Client: The target is a transcriptional regulator from Mesonia, possibly just one domain of it.

Target sequence: MVSCSEEKKNLVERLGIQFERELNITPLAARILALLILTPSEGLTFDEITQITGASKSSISTNVNLLLQLKTIDYFTKPGDRKRYFKVTSNYLEINLNENLLKVNRELEIIDSIDQFNRKYEDNQSEKRKIRQLYQEYLRSQQENLKETIKKISKI

The binder is a 63-residue miniprotein, starting as: NDNDYIFLQFMFQNFARFIRRQARLARASASSSADSEEVDELIDELIRRARQNFDQLMREARQ

The two are predicted to dock like this:
């Protein structure tokens, strides 16, 4: 039976491989994210991340900044300590659901604009208008579904 | 046509896969199992409603 530390290293590697593919980020960024997921309550300082990963300080800086920009990680400070402790963003699911809602909203705006333009010239495109209207109805249903779910998640 | 319907089905499946994966990330960072279960239930309901809405749309589109 492997030790707890060895099991954690194996999980970091497997999660890192998955994140690299699914989030389309660098291998190092994916491993930092996986490490922070498996270290949930304490966070890690920049120096601790550097020591654990064995990567250069410049590589860690680049990839931590990437993860911060993607909002997959955040940081905090502790009383009496000026160091930043990095951790996984606590509301990551809510942020991602909101990003999906924004995509739905933008697609609806584009389709509504196409529909308004085509209404001025429409009669020879009635079949495409029906399909477009049905897709609009679906997107509005998804918009409401996402809004309701985000609201419920925010109350946990 | 049938290619449009296949594309819409594919987009729905990708939406569902993406949401389930994001829920897994949130569960890995959850502070308690009760919170994780409540989030999982909300995500399952989101996907269930999305499938119901999509299936209804596809029935209407094929009429």
């Amino acid at each position: 039976m492997v030790s707890c530390s060895e099991e954690k290293k194996n999980l970091v590697e497997r999660l890192g491989i998955q994140f690299e593919r699914e989030l389309n980020i660098t291998p190092l960024a994916a491993r930092i994210l996986a490490l922070l997921i498996l270290t949930p309550s304490e966070g890690l300082t920049f120096d601790e991340i550097t020591q654990i990963t064995g990567a250069s300080k410049s590589s860690i800086s680049t990839n931590v900044n990437l993860l911060l920009q993607l909002k997959t990680i955040d940081y905090f400070t502790k009383p009496g300590d000026r160091k930043r402790y990095f951790k996984v963003t606590s509301n990551y699911l809510e942020i991602n659901l909101n990003e999906n809602l924004l995509k739905v909203n933008r697609e609806l705006e584009i389709i509504d604009s196409i529909d308004q333009f085509n209404r001025k010239y429409e009669d020879n495109q009635s079949e495409k208008r029906k399909i477009r209207q049905l897709y609009q109805e679906y997107l509005r249903s998804q918009q409401e579904n996402l809004k309701e779910t985000i609201k419920k998640i925010s109350k946990i | 046509n049938d290619n449009d319907y296949i594309f819409l089905q594919f987009m729905f499946q990708n939406f569902a896969r993406f949401i389930r994966r994001q829920a897994r990330l949130a569960r890995a960072s959850a502070s308690s199992s009760a919170d994780s279960e409540e989030v999982d239930e909300l995500i399952d309901e989101l996907i269930r409603r999305a499938r119901q809405n999509f299936d209804q749309l596809m029935r209407e589109a094929r009429q």

What is the site like?

Consultant: It is mostly helical and mixes hydrophobic and polar side chains. The binder's first helix lies against target residues including Phe19, Glu22 and Tyr92, and its second runs along the stretch from Leu134 to Ile156. All the structures and outcomes here are computed, not measured.

Client: The first step is Leu25Ala+Glu38Arg. Binder Leu25 rests on target Phe19 and Tyr92, and Glu38 on target Ile156.

Consultant: The pair is predicted to destabilize the complex, and no reliable binding pose emerges. Alanine may be too small to cover those rings, but the swaps cannot be judged separately.

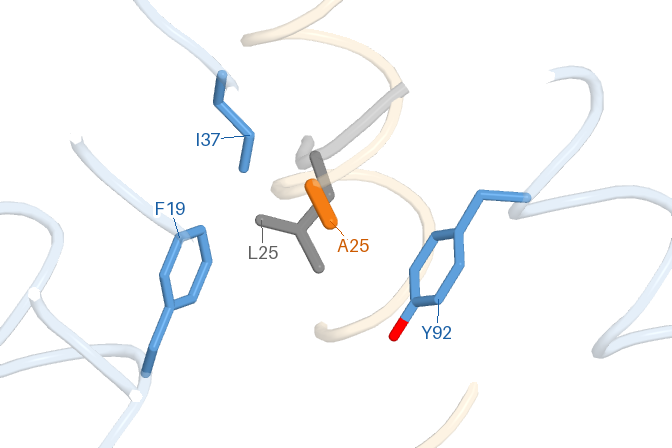
Leu25Ala near target Phe19, Ile37 and Tyr92, with the old side chain gray, the new one orange and target residues blue. The close-ups each come from a single predicted structure, whose polar contacts are dashed; the text counts only contacts that most of the models share.

Client: Again from the start, what about Ile19Leu+Glu60Gln? Ile19 touches target Leu97, and Glu60 sits near the like charge of target Glu137.

Consultant: The prediction is a less stable complex, with an uncertain pose. Removing a repulsion sounds helpful, but there are no dependable contacts to explain the result.

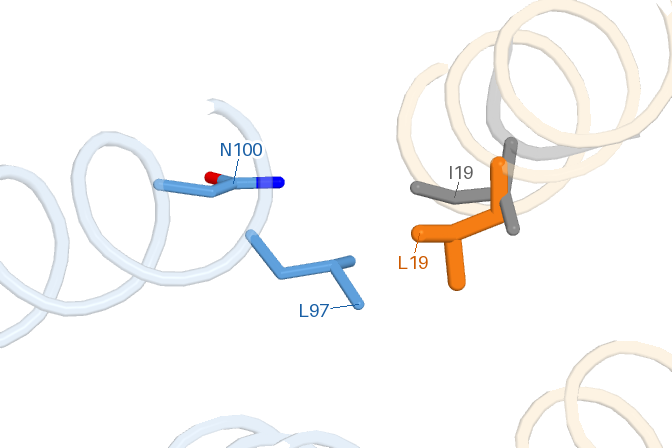
Ile19Leu near target Leu97 and Asn100.

Client: And Leu8Asp+Ala26Leu? Leu8 lies against target Tyr135, while Ala26 grazes target Leu93.

Consultant: These are expected to destabilize the complex, leaving the binder's placement unclear. Aspartate may suit an aromatic neighbor poorly, or leucine may crowd Leu93.

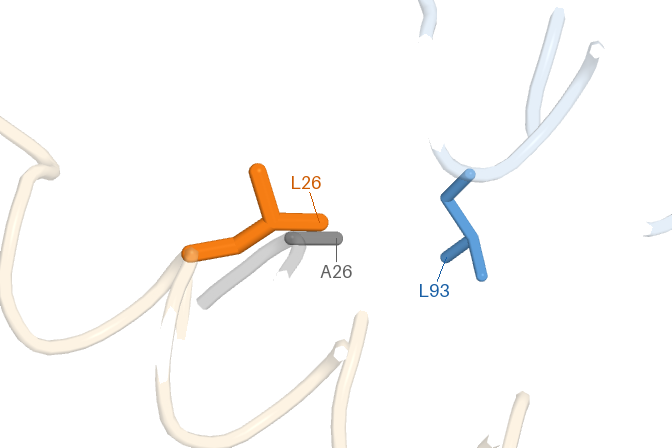
Ala26Leu beside target Leu93.

Client: Next is Leu8Phe+Phe18Arg+Ala50Met. Leu8 meets target Tyr135, Phe18 meets Asn100, and Ala50 just reaches Tyr138, Gln142 and Asn145.

Consultant: Predicted stability falls. Without a trustworthy pose, no single swap can be blamed, and the starting design remains the parent sequence.

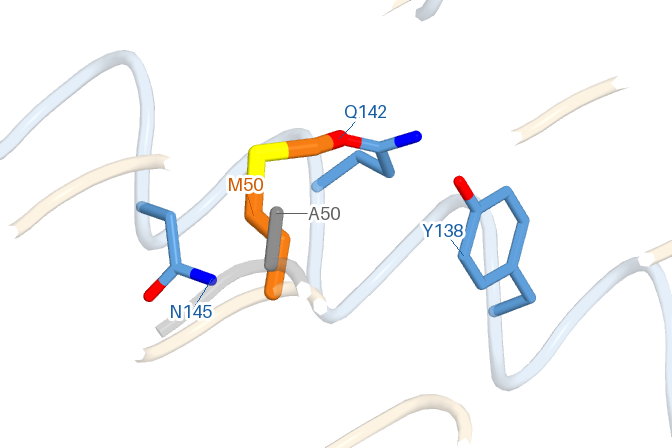
Ala50Met near target Tyr138, Gln142 and Asn145.

Client: What does Leu57Phe do? That leucine, in the second helix, leans on target Tyr138.

Consultant: It is predicted to stabilize the complex greatly and enters the parent sequence. Phe57 spans target Leu134, Tyr135 and Tyr138, probably because a broad ring covers this hydrophobic, aromatic patch more fully. Binder Asn53 and Glu60 gain packing too, while Tyr5, Phe15 and Ile19 lose their earlier contacts, suggesting that the binder settles differently.

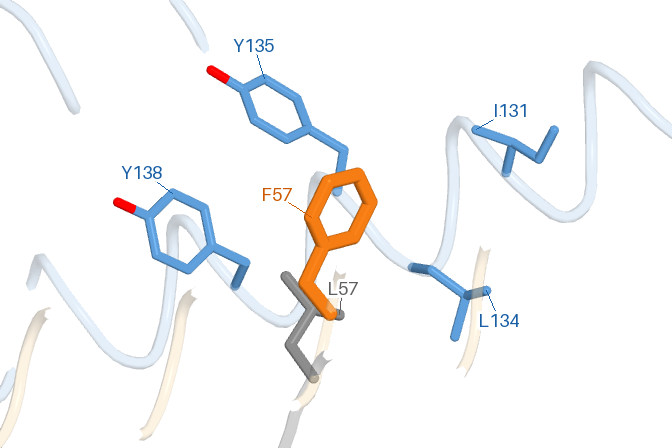
Leu57Phe with target Ile131, Leu134, Tyr135 and Tyr138.

Client: Then Val39Ile, where the valine only brushes target Leu93 and Ile156?

Consultant: The modelled complex becomes more stable, so Ile39 is kept. Its own contacts stay marginal and do not explain the gain. Binder Leu25 now reaches target Leu33, so the extra carbon may act indirectly.

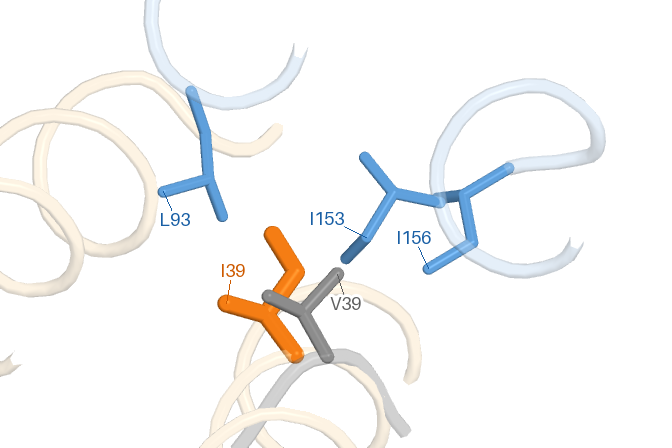
Val39Ile near target Leu93, Ile153 and Ile156.

Client: How about Phe15Tyr+Ser29Asn? In the first helix, Phe15 now lies on target Asn100, and Ser29 skims target Ile37 and Val88.

Consultant: Together they are predicted to stabilize the complex, and both carry forward. Tyr15 keeps its packing and adds a hydrogen bond to Asn100, while Asn29 and binder Leu25 settle against Val88. The added hydroxyl or the longer reach at position 29 could be responsible.

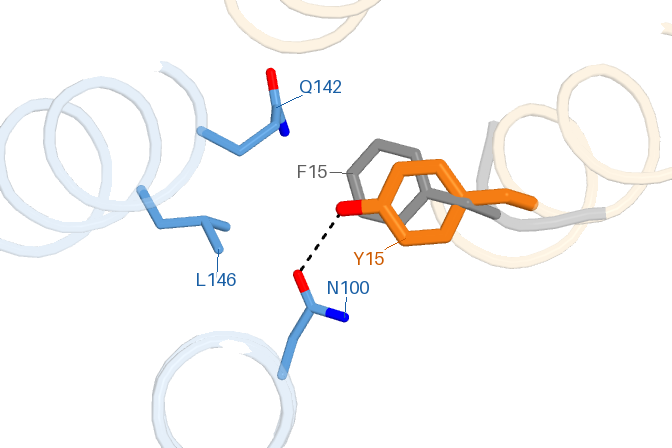
Phe15Tyr with target Asn100, Gln142 and Leu146.

Client: Now Gln22Val+Glu38Arg. Binder Gln22 hydrogen-bonds to target Tyr92 and contacts both it and Asn96; Glu38 still touches Ile156.

Consultant: Predicted stability is essentially unchanged, and the parent sequence stays. Val22 loses the hydrogen bond but adds target Leu93, perhaps an even trade, though binder Leu25 leaves Val88. Arg38 still touches Ile156. Its tolerance here hints that Leu25Ala was the costlier swap in the first step.

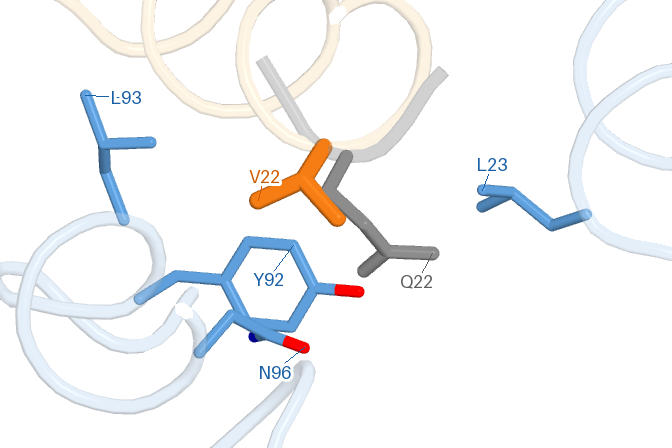
Gln22Val with target Leu23, Tyr92, Leu93 and Asn96.

Client: What of Asn53Gln? The asparagine sits against target Tyr138 and Ser141.

Consultant: It makes no real difference to predicted stability and is not kept. The longer amide adds hydrogen bonds to target Gln142 and Asn145, but those from binder Tyr15 to Asn100 and from the Leu46 backbone to Asn145 disappear. Gains and losses seem to cancel.

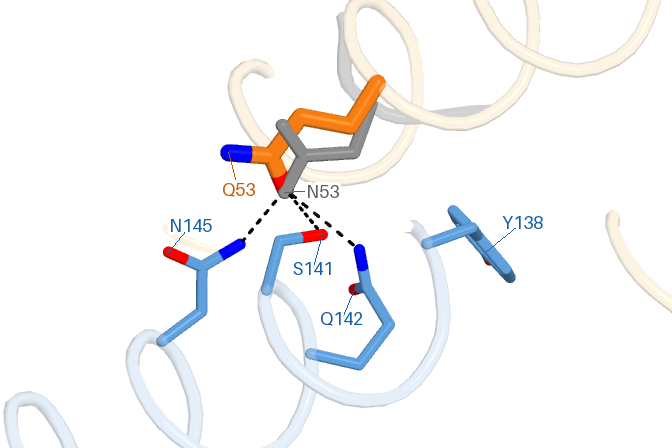
Asn53Gln with target Tyr138, Ser141, Gln142 and Asn145.

Client: And Ala28Asp, whose alanine rests on target Phe19?

Consultant: That is predicted to destabilize the complex severely. Asp28 hydrogen-bonds to target Gln18 but gives up the Phe19 packing, and binder Leu25 loses target Leu33 and Val88. One polar bond probably cannot repay the cost of stripping water from a charge beside a hydrophobic patch.

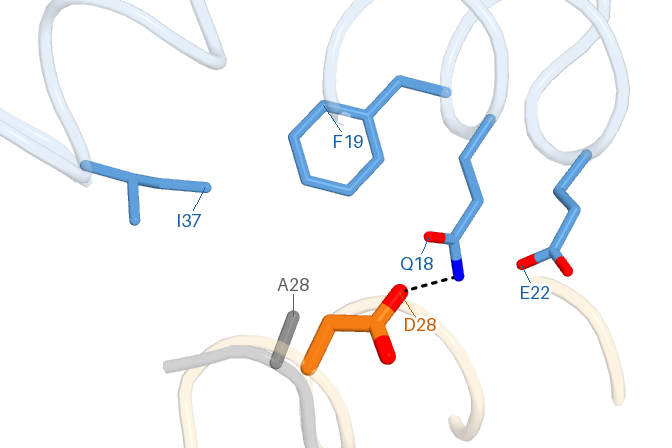
Ala28Asp near target Gln18, Phe19, Glu22 and Ile37.

Client: Next comes Phe18His+Leu25Ile+Ala28Leu. Phe18 now has no lasting target contact. Leu25 touches target Phe19, Leu33, Ile37, Thr72, Val88 and Tyr92, and Ala28 touches Phe19.

Consultant: The trio is expected to stabilize the complex and joins the parent sequence. Leu28 covers Phe19 and Ile37, Ile25 lies on target Leu23 and Tyr92, and His18 makes no persistent contact. Binder Arg21 gains a hydrogen bond to the backbone of target Glu22. The two aliphatic side chains may share the patch well, though no swap is isolated.

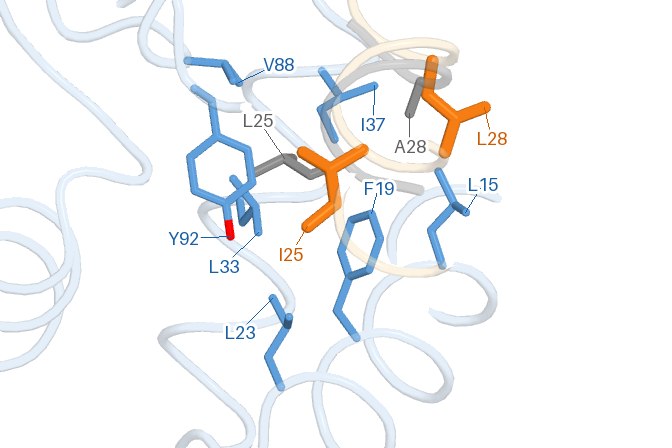
Leu25Ile and Ala28Leu with target Phe19, Leu23, Ile37 and Tyr92.

Client: What about Asn29Gly+Ala50Ser+Gln63His? Asn29 contacts target Val88, Ala50 lightly meets Tyr138, Gln142 and Asn145, and the terminal Gln63 grazes Lys130.

Consultant: The complex is predicted to lose stability, so these are dropped. Gly29 and His63 hold no steady contacts and Ser50 stays marginal, although binder Asn53 gains a hydrogen bond to target Ser141. Glycine is a plausible cause, since it surrenders Val88 and tends to weaken helices.

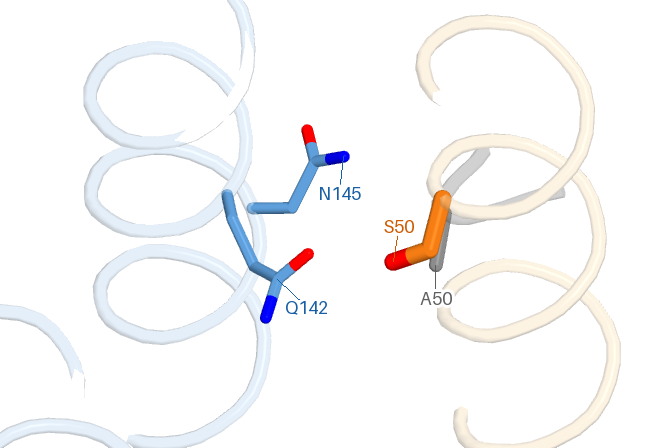
Ala50Ser near target Gln142 and Asn145.

Client: Then Arg21Asn+Ile25Lys? Arg21 lies against target Glu22 and bonds to its backbone, while Ile25 covers target Leu23 and Tyr92.

Consultant: A large destabilization is predicted. Asn21 only brushes target Gln18. Lys25 contacts Phe19, hydrogen-bonds to Tyr92 and forms a salt bridge with Glu22, but binder Arg24 loses its own bridge to Glu22 and binder Gln22 loses its Tyr92 packing. The lysine seems to displace an existing partner while bringing charge into a hydrophobic spot, and losing Arg21 may add to the cost.

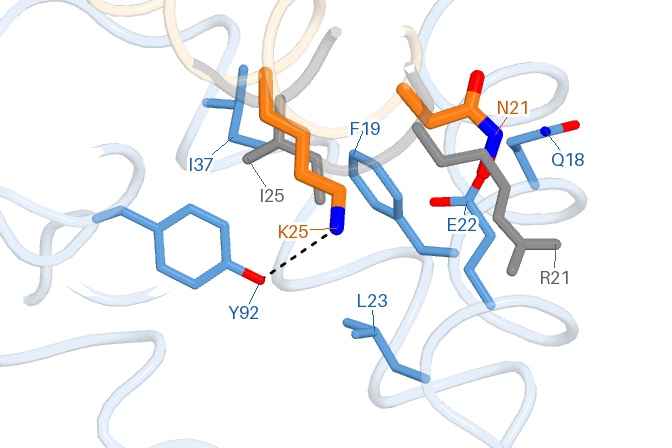
Arg21Asn and Ile25Lys with target Gln18, Phe19, Glu22 and Tyr92.

Client: How does Arg24Ala+Leu28Phe+Phe54His fare? Arg24 has that salt bridge and a hydrogen bond to target Gln18. Leu28 sits on Phe19 and Ile37, and Phe54 on Tyr138.

Consultant: It is predicted to destabilize the complex and is set aside. Ala24 loses both polar links, Phe28 shifts from Ile37 toward target Leu15 and Gln18 while keeping Phe19, and His54 still meets Tyr138. Binder Ile25 picks up target Leu33 and Thr72, which apparently cannot make up for the losses.

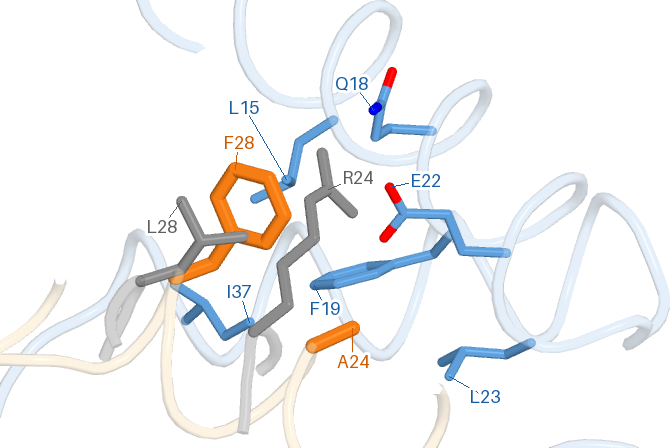
Arg24Ala and Leu28Phe with target Leu15, Gln18, Phe19, Glu22 and Ile37.

Client: And Ala23Ser+Leu28Gln+Asn29Ser? Ala23 just reaches target Leu93, Leu28 covers Phe19 and Ile37, and Asn29 meets Val88.

Consultant: Modelled stability drops, and the parent sequence holds. Ser23 contacts Leu93, and Ile25 again gains Leu33 and Thr72. However, Gln28 trades Phe19 for Leu15, and Ser29 only skims Ile37 and Val88. Poorer coverage of this hydrophobic surface is the likely cost.

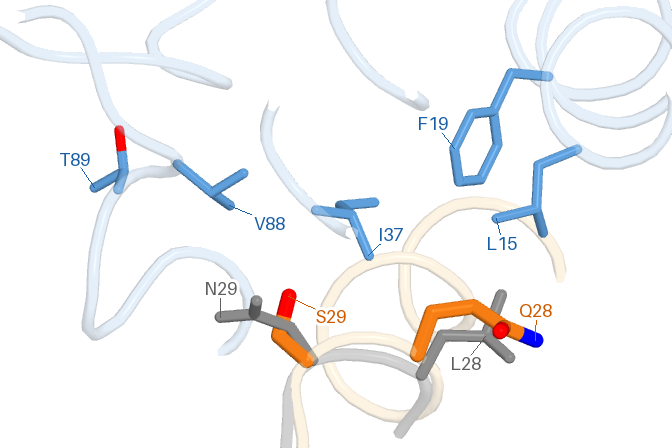
Leu28Gln and Asn29Ser with target Leu15, Phe19, Ile37 and Val88.

Client: What does Leu46Tyr bring? Leu46 lies on target Asn145, Leu146 and Thr149, with a backbone hydrogen bond to Asn145.

Consultant: Predicted stability stays level, so leucine remains. Tyrosine keeps those contacts and adds a hydrogen bond to target Gln142. There seems to be room for a ring, but the new bond may merely replace one to water.

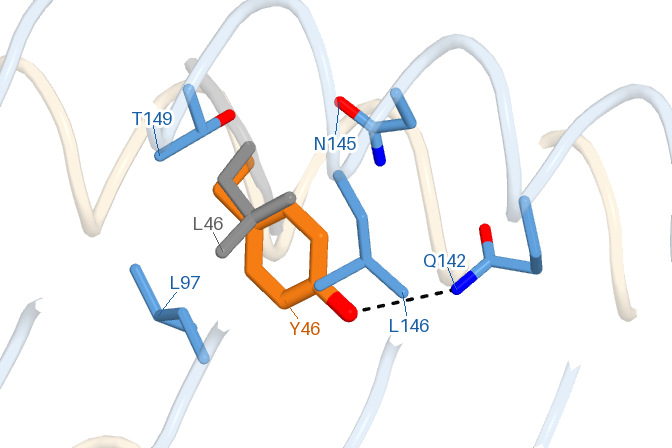
Leu46Tyr with target Gln142, Asn145, Leu146 and Thr149.

Client: What about Gln63Leu, at the tail that grazes target Lys130?

Consultant: The swap is predicted to leave the complex about as stable, and is not adopted. Leu63 finds no lasting partner, so this end probably contributes little.

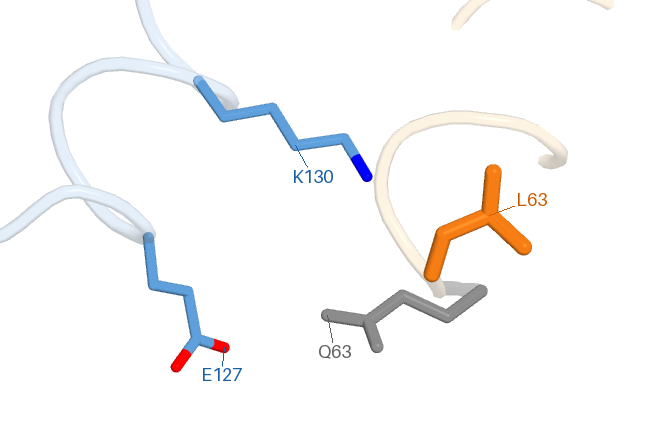
Gln63Leu near target Glu127 and Lys130.

Client: And Ala23Met, where the alanine lightly touches target Leu93?

Consultant: Methionine is expected to destabilize the complex. It touches Leu93 just as lightly, so the contacts offer no explanation.

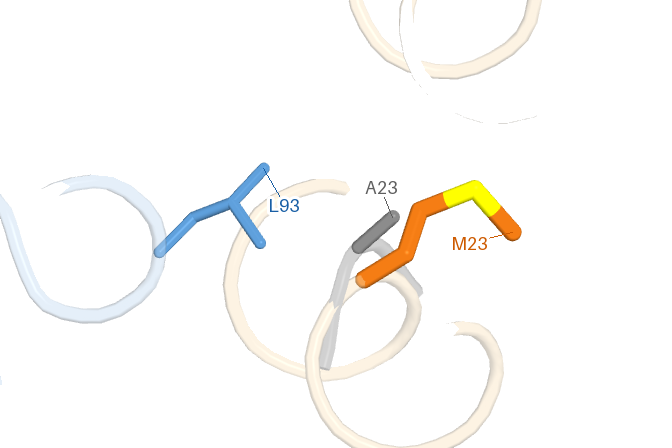
Ala23Met beside target Leu93.

Client: Which design comes out best overall?

Consultant: The one carrying Phe15Tyr+Phe18His+Leu25Ile+Ala28Leu+Ser29Asn+Val39Ile+Leu57Phe. It has a confidently modelled interface and is predicted to form a far more stable complex than the start.

Its sequence is: NDNDYIFLQFMFQNYARHIRRQARIARLNASSSADSEEIDELIDELIRRARQNFDQFMREARQ

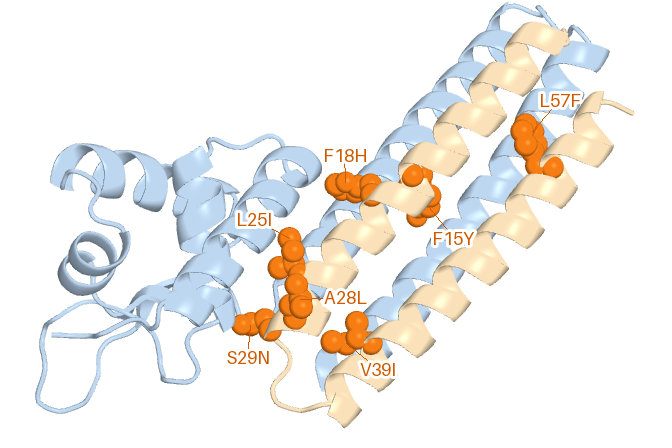
The whole final complex, with the target pale blue, the binder pale orange and side chains that differ from the start as orange spheres.

Client: So what does this target want from a binder?

Consultant: The predictions favor covering two hydrophobic patches. One takes phenylalanine at binder position 57, against target Leu134, Tyr135 and Tyr138, the largest gain from a single swap. The other takes aliphatic side chains at 25 and 28, against target Phe19, Leu23, Ile37 and Tyr92, with Asn29 reaching Val88. At its edge, binder Arg21 and Arg24 engage target Glu22.

Between the patches, binder Leu42, Ile43 and Leu46 supply hydrophobic packing, and Arg49 pairs with target Glu148, though of these only position 46 is varied. Isoleucine is favored at 39 and alanine at 23.

The predictions argue against aspartate at 28 and, less certainly because those swaps come in groups, against lysine or alanine at 25, shrinking 29, or removing the arginines at 21 and 24. Extra hydrogen bonds from 46 or 53 bring no predicted gain, so hydrophobic fit looks like the better priority.